User: The target is a nucleotidyltransferase family protein from an unclassified Acinetobacter.

Target sequence: MDLYEKLSHLIRSNVDIYELLQCLRQIDSAAYFSAGLIRNWIWSYLHNQNYSIFETEIDVIYFDPSEKMDERRNYLKGALQHRYPNIHWDITNQALVHHWYRTDEGAQIDPYTSVHHAMSFWPETATAIAIKLMENNHIEILAPLGLEDLFTLKLRWNDRLVSRGVFEHRLKSKCFLERWPKLSIVN

Starting minibinder: MRKVRQKLRKMSDGAEFRLAVKAKRLEKQHPVEVTLGDDYLEIEAENEELVEEVLKEINAALDSLR

Predicted starting complex, target first:
């Protein structure tokens, strides 16, 4: 079974995650859950740890280069908070990241061209994962850097954009190695 | 040397990423050290005025994530 099929089966077997996907599809069928929701769940699963969707904020992403007044972001946040008032939602339009992102040296980046393109620059390979439930009930999985590091417990810095210094700040703040001692830093 | 620690809520990957990027920029712009823990931030600098200046910028970034 390939890793995309494996992740799809795991998602369908997790009632909390699958219900989140159904909810998001009803609110905005082009948005994805991403990053920490998937990575933390799978690393917890591989460590025989319990995982709760209420442990942290949940990441939602979409791509809309024409959005001007955060109207889609605010609609998503309002609808998700109404349904899940005890979850904190982080909602990011990936088309607008260049407005606030600065390199260590202060340089702006070029705008991204899609969700998949934006994800290819995310700081860790195992973080660059997004999921949504399609209208035909197929689970779409975006993983521009693959699923191998996720399932083999590899913590790998993605050096395409994000500096080592930012990766190191995240290493400490997320407590990756403390939470998941079987992880290996590979670069 | 002055050091301040402030408690933070646990953050999503996206929110934490924006904070980590801001923290690194602040370390480049000022003679400060910013540490991001799982539920805290910590600022260390030569004097209280610099700590307070950097903390103000971090808190503004945190407010923008609401």
């Amino acid at each position: 079974m390939d890793l995309y099929e494996k992740l799809s089966h795991l998602i369908r077997s997790n009632v909390d995650i699958y219900e989140l996907l159904q909810c998001l599809r009803q609110i905005d069928s082009a948005a994805y859950f991403s990053a920490g929701l998937i990575r933390n769940w799978i690393w917890s699963y591989l460590h025989n740890q319990n995982y709760s969707i209420f442990e942290t904020e949940i990441d939602v992403i979409y791509f809309d280069p024409s959005e001007k007044m955060d109207e889609r972001r605010n609609y998503l946040k309002g609808a998700l908070q109404h349904r899940y008032p005890n979850i904190h939602w982080d909602i990011t339009n990936q088309a607008l990241v260049h407005h606030w992102y600065r390199t260590d040296e202060g340089a702006q980046i070029d705008p991204y061209t899609s969700v998949h393109h934006a994800m290819s620059f995310w700081p860790e390979t195992a973080t660059a994962i997004a999921i949504k439930l399609m209208e035909n009930n197929h689970i779409e999985i975006l993983a521009p850097l693959g699923l191998e590091d996720l399932f083999t417990l590899k913590l790998r810095w993605n050096d395409r954009l994000v500096s080592r210094g930012v990766f190191e700040h995240r290493l400490k703040s997320k407590c990756f190695l403390e939470r998941w001692p079987k992880l290996s830093i590979v670069n | 040397m002055r050091k301040v620690r402030q408690k933070l809520r646990k953050m999503s990957d996206g929110a934490e990423f924006r904070l980590a990027v801001k923290a690194k920029r602040l370390e480049k712009q000022h003679p400060v050290e910013v540490t991001l823990g799982d539920d805290y931030l910590e600022i260390e600098a030569e004097n209280e005025e610099l700590v307070e200046e950097v903390l103000k910028e971090i808190n503004a970034a945190l407010d923008s994530l609401r």

Model: All structures and binding changes here are computed, not measured, and reflect how a prediction model rates each variant's interface.

User: The first step mutates the binder with Ser12→Asn, Gly14→Asp and Leu65→Phe. What happens?

Model: Ser12 and Gly14's backbone hydrogen-bond to target Asp59 and Asp90, while Leu65 grazes target Arg73 and Lys77. The variant is predicted to bind far worse, with no reliable placement. A new carboxylate beside those aspartates probably brings repulsion and crowding.

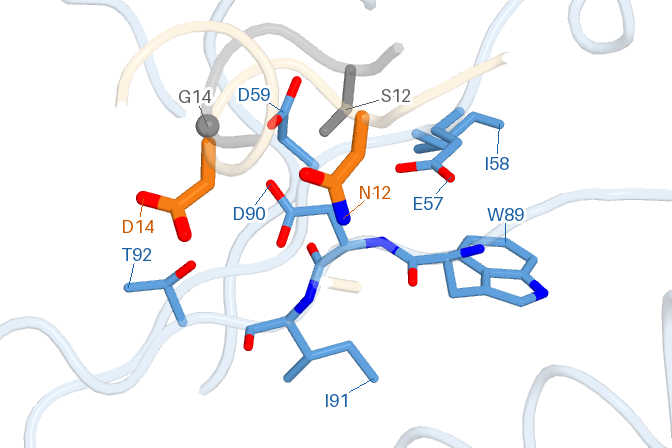
Ser12→Asn and Gly14→Asp, overlaid on the earlier pose near target Asp59 and Asp90, with old side chains gray, new ones orange and target residues blue. Each close-up shows one of several predicted models, with close polar atoms joined by dashes; the text counts only contacts that most of the models share.

User: What about Gly14→Thr with Phe17→Asp?

Model: Gly14 adjoins the target's aspartates, and Phe17 nestles among target Trp100, Tyr101, Pro123, Val162, Val166 and Arg170. Computed binding drops sharply, and the pose is uncertain. Burying charge in that largely hydrophobic pocket is probably costly, and threonine may not fit at 14.

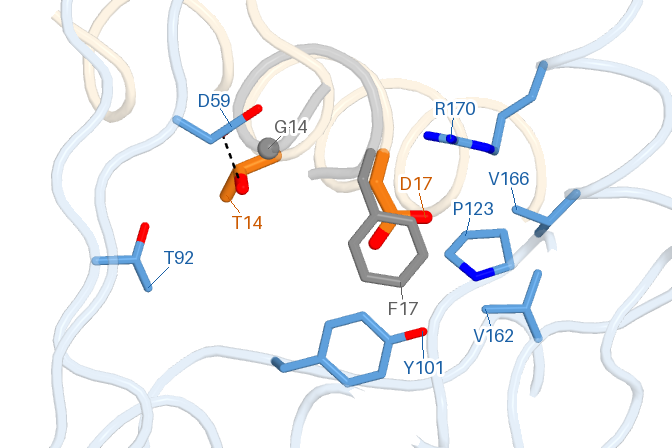
Phe17→Asp and Gly14→Thr, with target Asp59, Tyr101 and Val166.

User: And Asp13→Gly with Arg18→Met?

Model: Asp13 forms salt bridges with target Arg39, Arg170 and Lys174, and Arg18 leans on target Trp100. This is a much poorer predicted binder, without a trustworthy pose. Losing the carboxylate at that basic cluster is the likeliest cause.

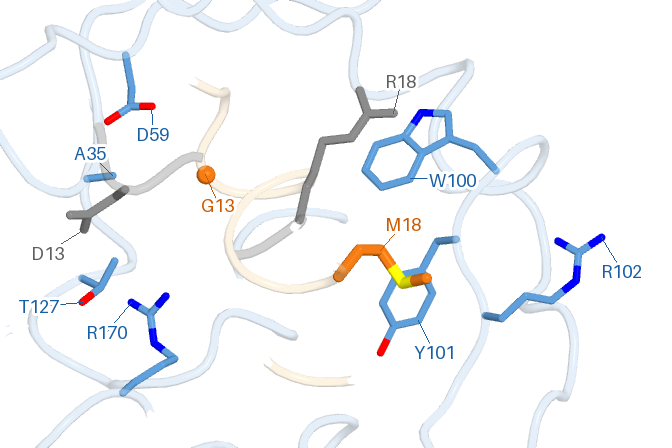
Asp13→Gly and Arg18→Met, with target Arg170 and Trp100.

User: How do Asp13→Asn and Lys24→Arg fare?

Model: Besides its salt bridges, Asp13 hydrogen-bonds to target Gly36's backbone. Lys24 lies against target Asp104, Gly165, Val166 and His169. The pair ranks worse. Asn13 hydrogen-bonds to target Arg39 and Arg170, while Arg24 gains a salt bridge to Asp104 but leaves His169. Keeping aspartate's shape without its charge seems insufficient.

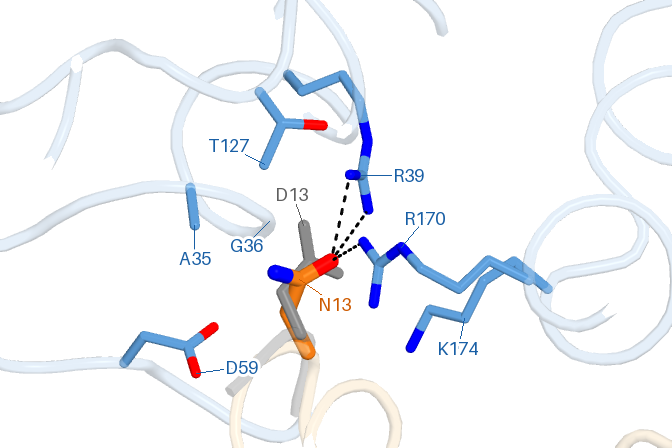
Asp13→Asn, with target Arg39, Arg170 and Lys174.

User: What do Ser12→Lys, Asp13→Met and Glu27→Gln do?

Model: Ser12 and Asp13 engage the target's acidic and basic clusters respectively, and Glu27 hydrogen-bonds to target His169. A far weaker binder is expected, and no dependable pose emerges. Methionine cannot form salt bridges, and lysine may be too long for serine's niche.

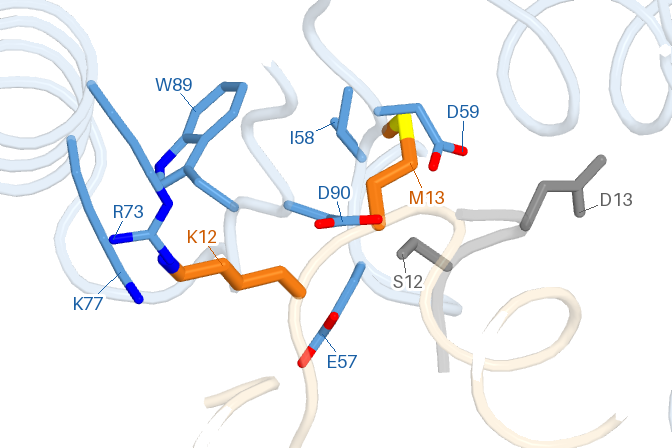
Asp13→Met and Ser12→Lys, overlaid on the earlier pose near target Glu57, Asp59 and Asp90.

User: Next, Phe17→Asn and Glu52→Lys?

Model: Phe17 fills the target's hydrophobic pocket, whereas Glu52 makes no lasting contact. Computed binding goes down. Asn17 only skims the pocket, and binder residues 11 to 13 lose some hydrogen bonds. With position 52 still off the interface, the missing ring is the probable cause.

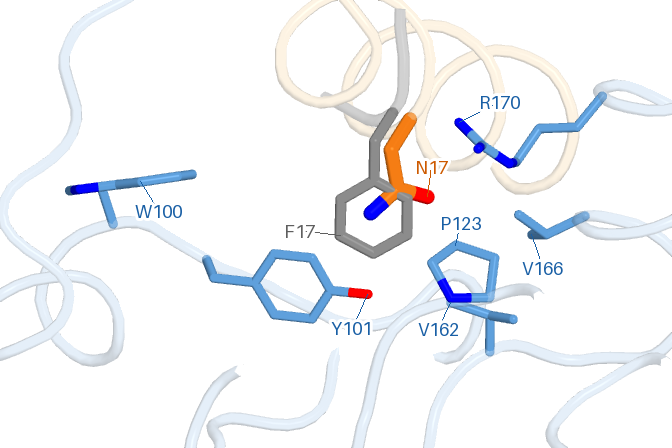
Phe17→Asn, with target Trp100, Tyr101, Pro123 and Val166.

User: How about Arg9→His, Asp13→Glu and Arg18→Tyr?

Model: Arg9 brushes target Glu57, Asp13 holds the basic cluster, and Arg18 touches target Trp100. The combination ranks far worse. His9 makes no stable contact, though Tyr18 hydrogen-bonds to the backbone of target Trp100 and Arg102. Glu13 keeps the salt bridges but loses aspartate's hydrogen bonds and approaches target Glu124, suggesting that length matters alongside charge.

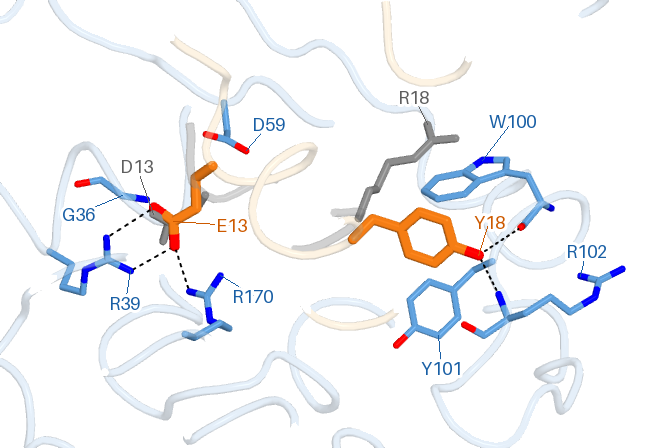
Asp13→Glu and Arg18→Tyr, with target Arg39, Arg170 and Trp100.

User: And Met11→Arg with Ala15→Leu?

Model: Their backbones hydrogen-bond to target Lys174 and Asp90 respectively. Predicted binding is much worse. Leu15 keeps its bond, but Arg11 does not, and binder Glu16 loses its salt bridge to target Arg170. The mutations may shift the start of the first helix.

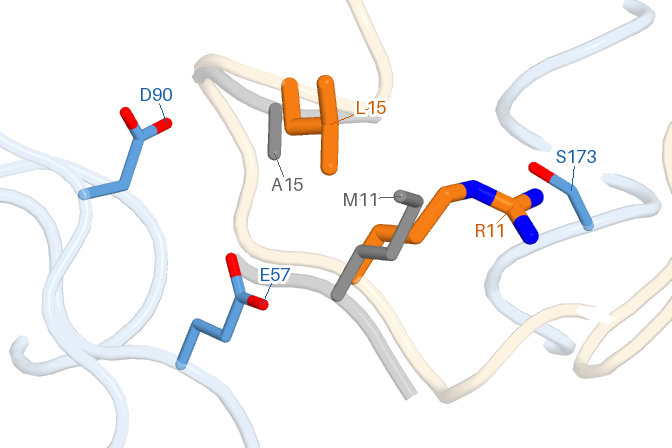
Met11→Arg and Ala15→Leu, with target Glu57, Asp90 and Ser173.

User: What comes of Ala15→Gln, Glu16→Asp and Asn59→Arg?

Model: Ala15's backbone bonds to target Asp90, Glu16 engages target Arg170, Ser173 and Lys174, and binder Asn59 has no regular partner. This is a better predicted binder and becomes the running best, carrying all three mutations forward. Gln15 hydrogen-bonds to target His88, Asp16 keeps the Arg170 salt bridge and Ser173 hydrogen bond, and Arg59 stays clear. Glutamine's reach may help, but no mutation is isolated.

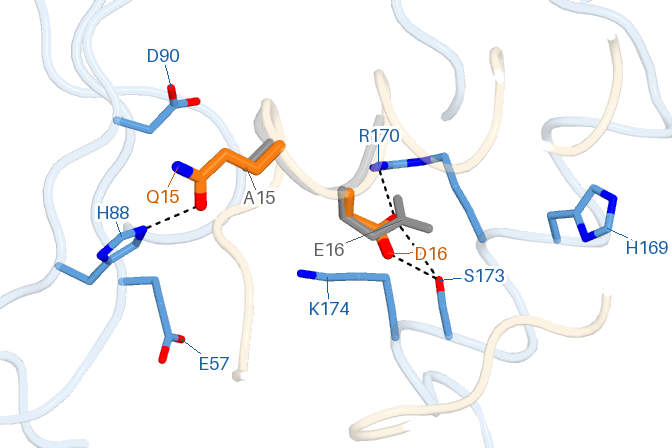
Glu16→Asp and Ala15→Gln, with target His88, Arg170 and Ser173.

User: From there, what about Arg9→Gly and Phe17→Trp?

Model: Arg9 now hydrogen-bonds to target His88, and Phe17 occupies its pocket. Computed binding is about unchanged, so the running best stays. Gly9 loses the contact, while Trp17 hydrogen-bonds to target Tyr101 and reaches Trp122 and Leu161. The pocket apparently accepts another aromatic, though the two effects could cancel.

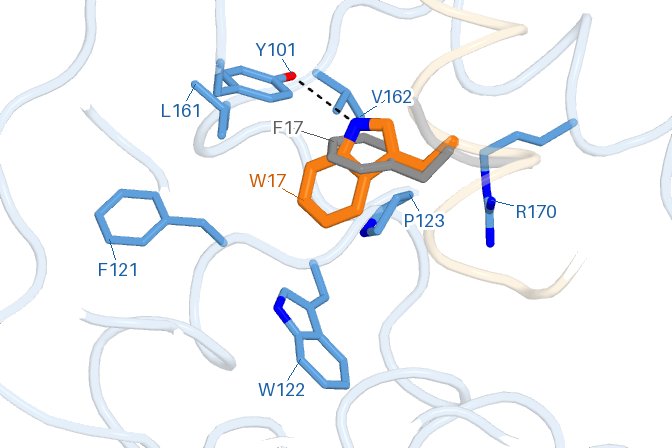
Phe17→Trp, with target Tyr101, Trp122 and Leu161.

User: Then Ala20→Val and Ala23→Arg?

Model: Ala20 lightly touches target Val166, His169 and Arg170, and Ala23 rests against His169. The variant ranks much worse and cannot be placed reliably. Larger side chains may hold the binder's helix away from the target's.

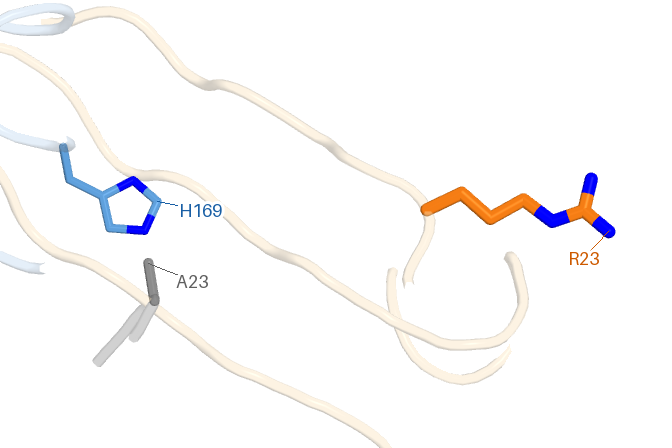
Ala23→Arg, overlaid on the earlier pose beside target His169.

User: How do Ala20→Trp, Asp38→Ser and Arg66→Trp compare?

Model: Ala20 faces the target helix around Val166, Asp38 contacts target Cys175, and Arg66 grazes target Arg73 and Lys77. Computed binding falls steeply. Trp20 hydrogen-bonds to target Asp104, Ser38 meets Ser173, and Trp66's backbone bonds to Lys77. However, binder Ser12 and Asp13 lose hydrogen bonds to target Asp90 and Arg170, so bulk at 20 may displace these anchors.

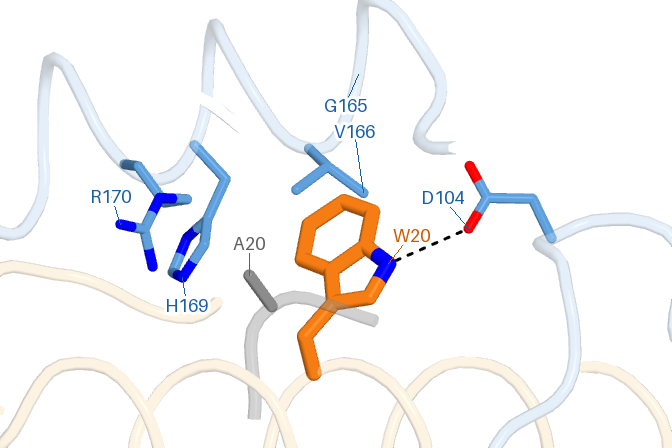
Ala20→Trp, with target Asp104, Val166 and His169.

User: What about Arg18→Thr, Glu27→Ser and Leu36→Asn?

Model: Arg18 touches target Trp100, Glu27 bonds to target His169, and Leu36 pairs backbone to backbone with target Ser173. The result is expected to be a much weaker binder, with no credible pose. Shorter side chains may miss their partners, and asparagine could unsettle the binder's strand.

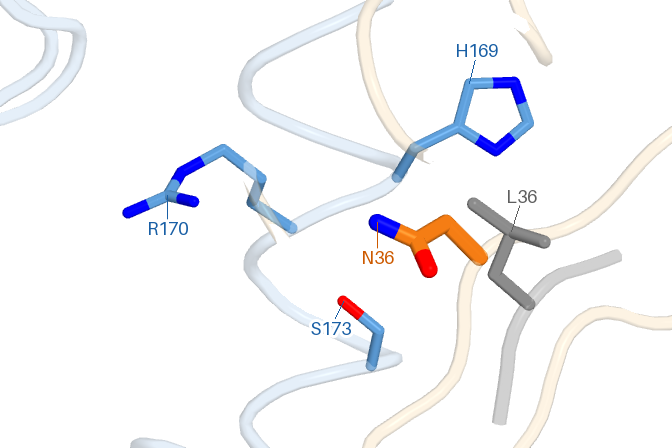
Leu36→Asn, overlaid on the earlier pose near target His169 and Ser173.

User: And Arg9→Thr, Gln15→Lys and Arg25→Tyr?

Model: Arg9 and Gln15 hydrogen-bond to target His88, and Arg25 lies along target Asp104 and Gly106. This set is predicted to bind far worse. Both His88 bonds vanish, as does binder Ser12's bond to target Asp59. Lys15 gains a salt bridge to target Glu57, and Tyr25 covers the Asp104 loop. Those gains apparently cannot offset the losses, which may include positive charge beside that acidic loop.

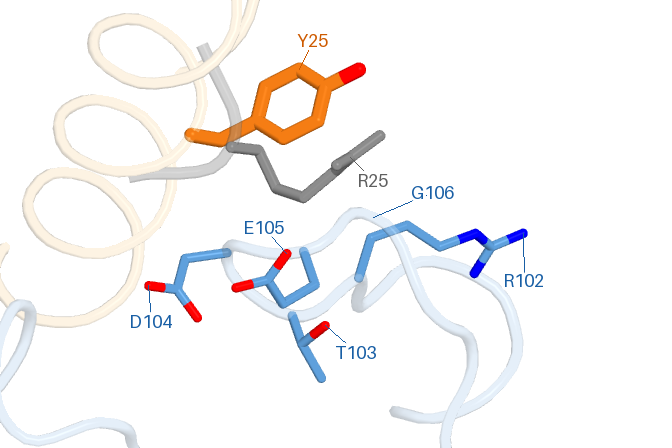
Arg25→Tyr, with target Asp104, Glu105 and Gly106.

User: What happens with Lys24→Ala and Gly37→His?

Model: Lys24 lies against target Asp104, Gly165, Val166 and His169, while Gly37 brushes target Ser173. Computed binding goes up, making this the running best. Ala24 and His37 touch the target only lightly, but binder Val34 gains a backbone hydrogen bond to His169. Trimming lysine may let the binder settle closer, although the contacts do not show which mutation helps.

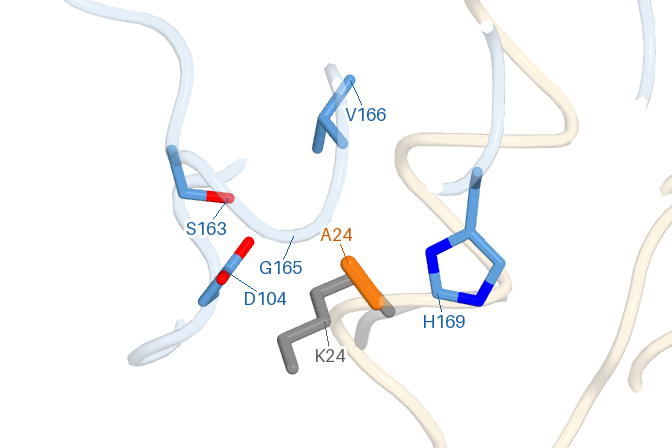
Lys24→Ala, with target Asp104, Val166 and His169.

User: Which design is best overall?

Model: The one carrying Ala15→Gln, Glu16→Asp, Lys24→Ala, Gly37→His and Asn59→Arg. It ranks better than the start, and its predicted interface is confident.

Final sequence: MRKVRQKLRKMSDGQDFRLAVKAARLEKQHPVEVTLHDDYLEIEAENEELVEEVLKEIRAALDSLR

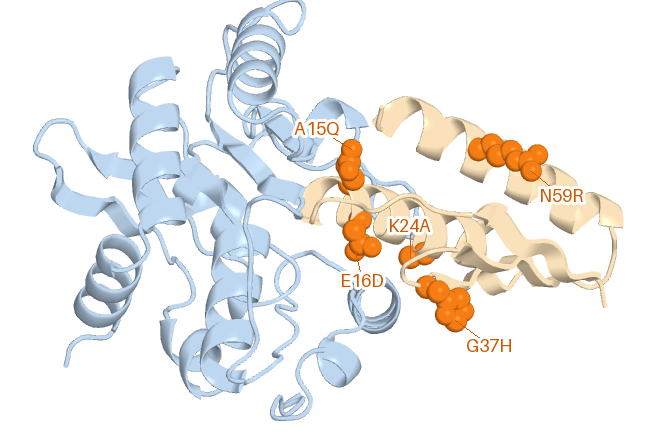
The final complex, with the target pale blue, the binder pale orange and side chains differing from the start as orange spheres.

User: What does this target want from a binder?

Model: The predictions favor a short acid at binder position 13, facing target Arg39, Arg170 and Lys174, supported by another acid at 16. They favor an aromatic at 17 for the pocket around target Tyr101 and Pro123, and small Ser12 and Gly14 beside target Asp59 and Asp90.

Along the target helix bearing Val166 and His169, alanines at binder positions 20, 23 and 24 appear to suit. The best design also keeps Arg18 on target Trp100, Arg25 at the Asp104 loop, and backbone bonds from Val34 and Leu36 to target His169 and Ser173.

The predictions argue against neutralizing or lengthening Asp13, putting small polar residues at 17, or adding bulk at 12, 14 or 20. Since every step combines mutations, these preferences remain inferences.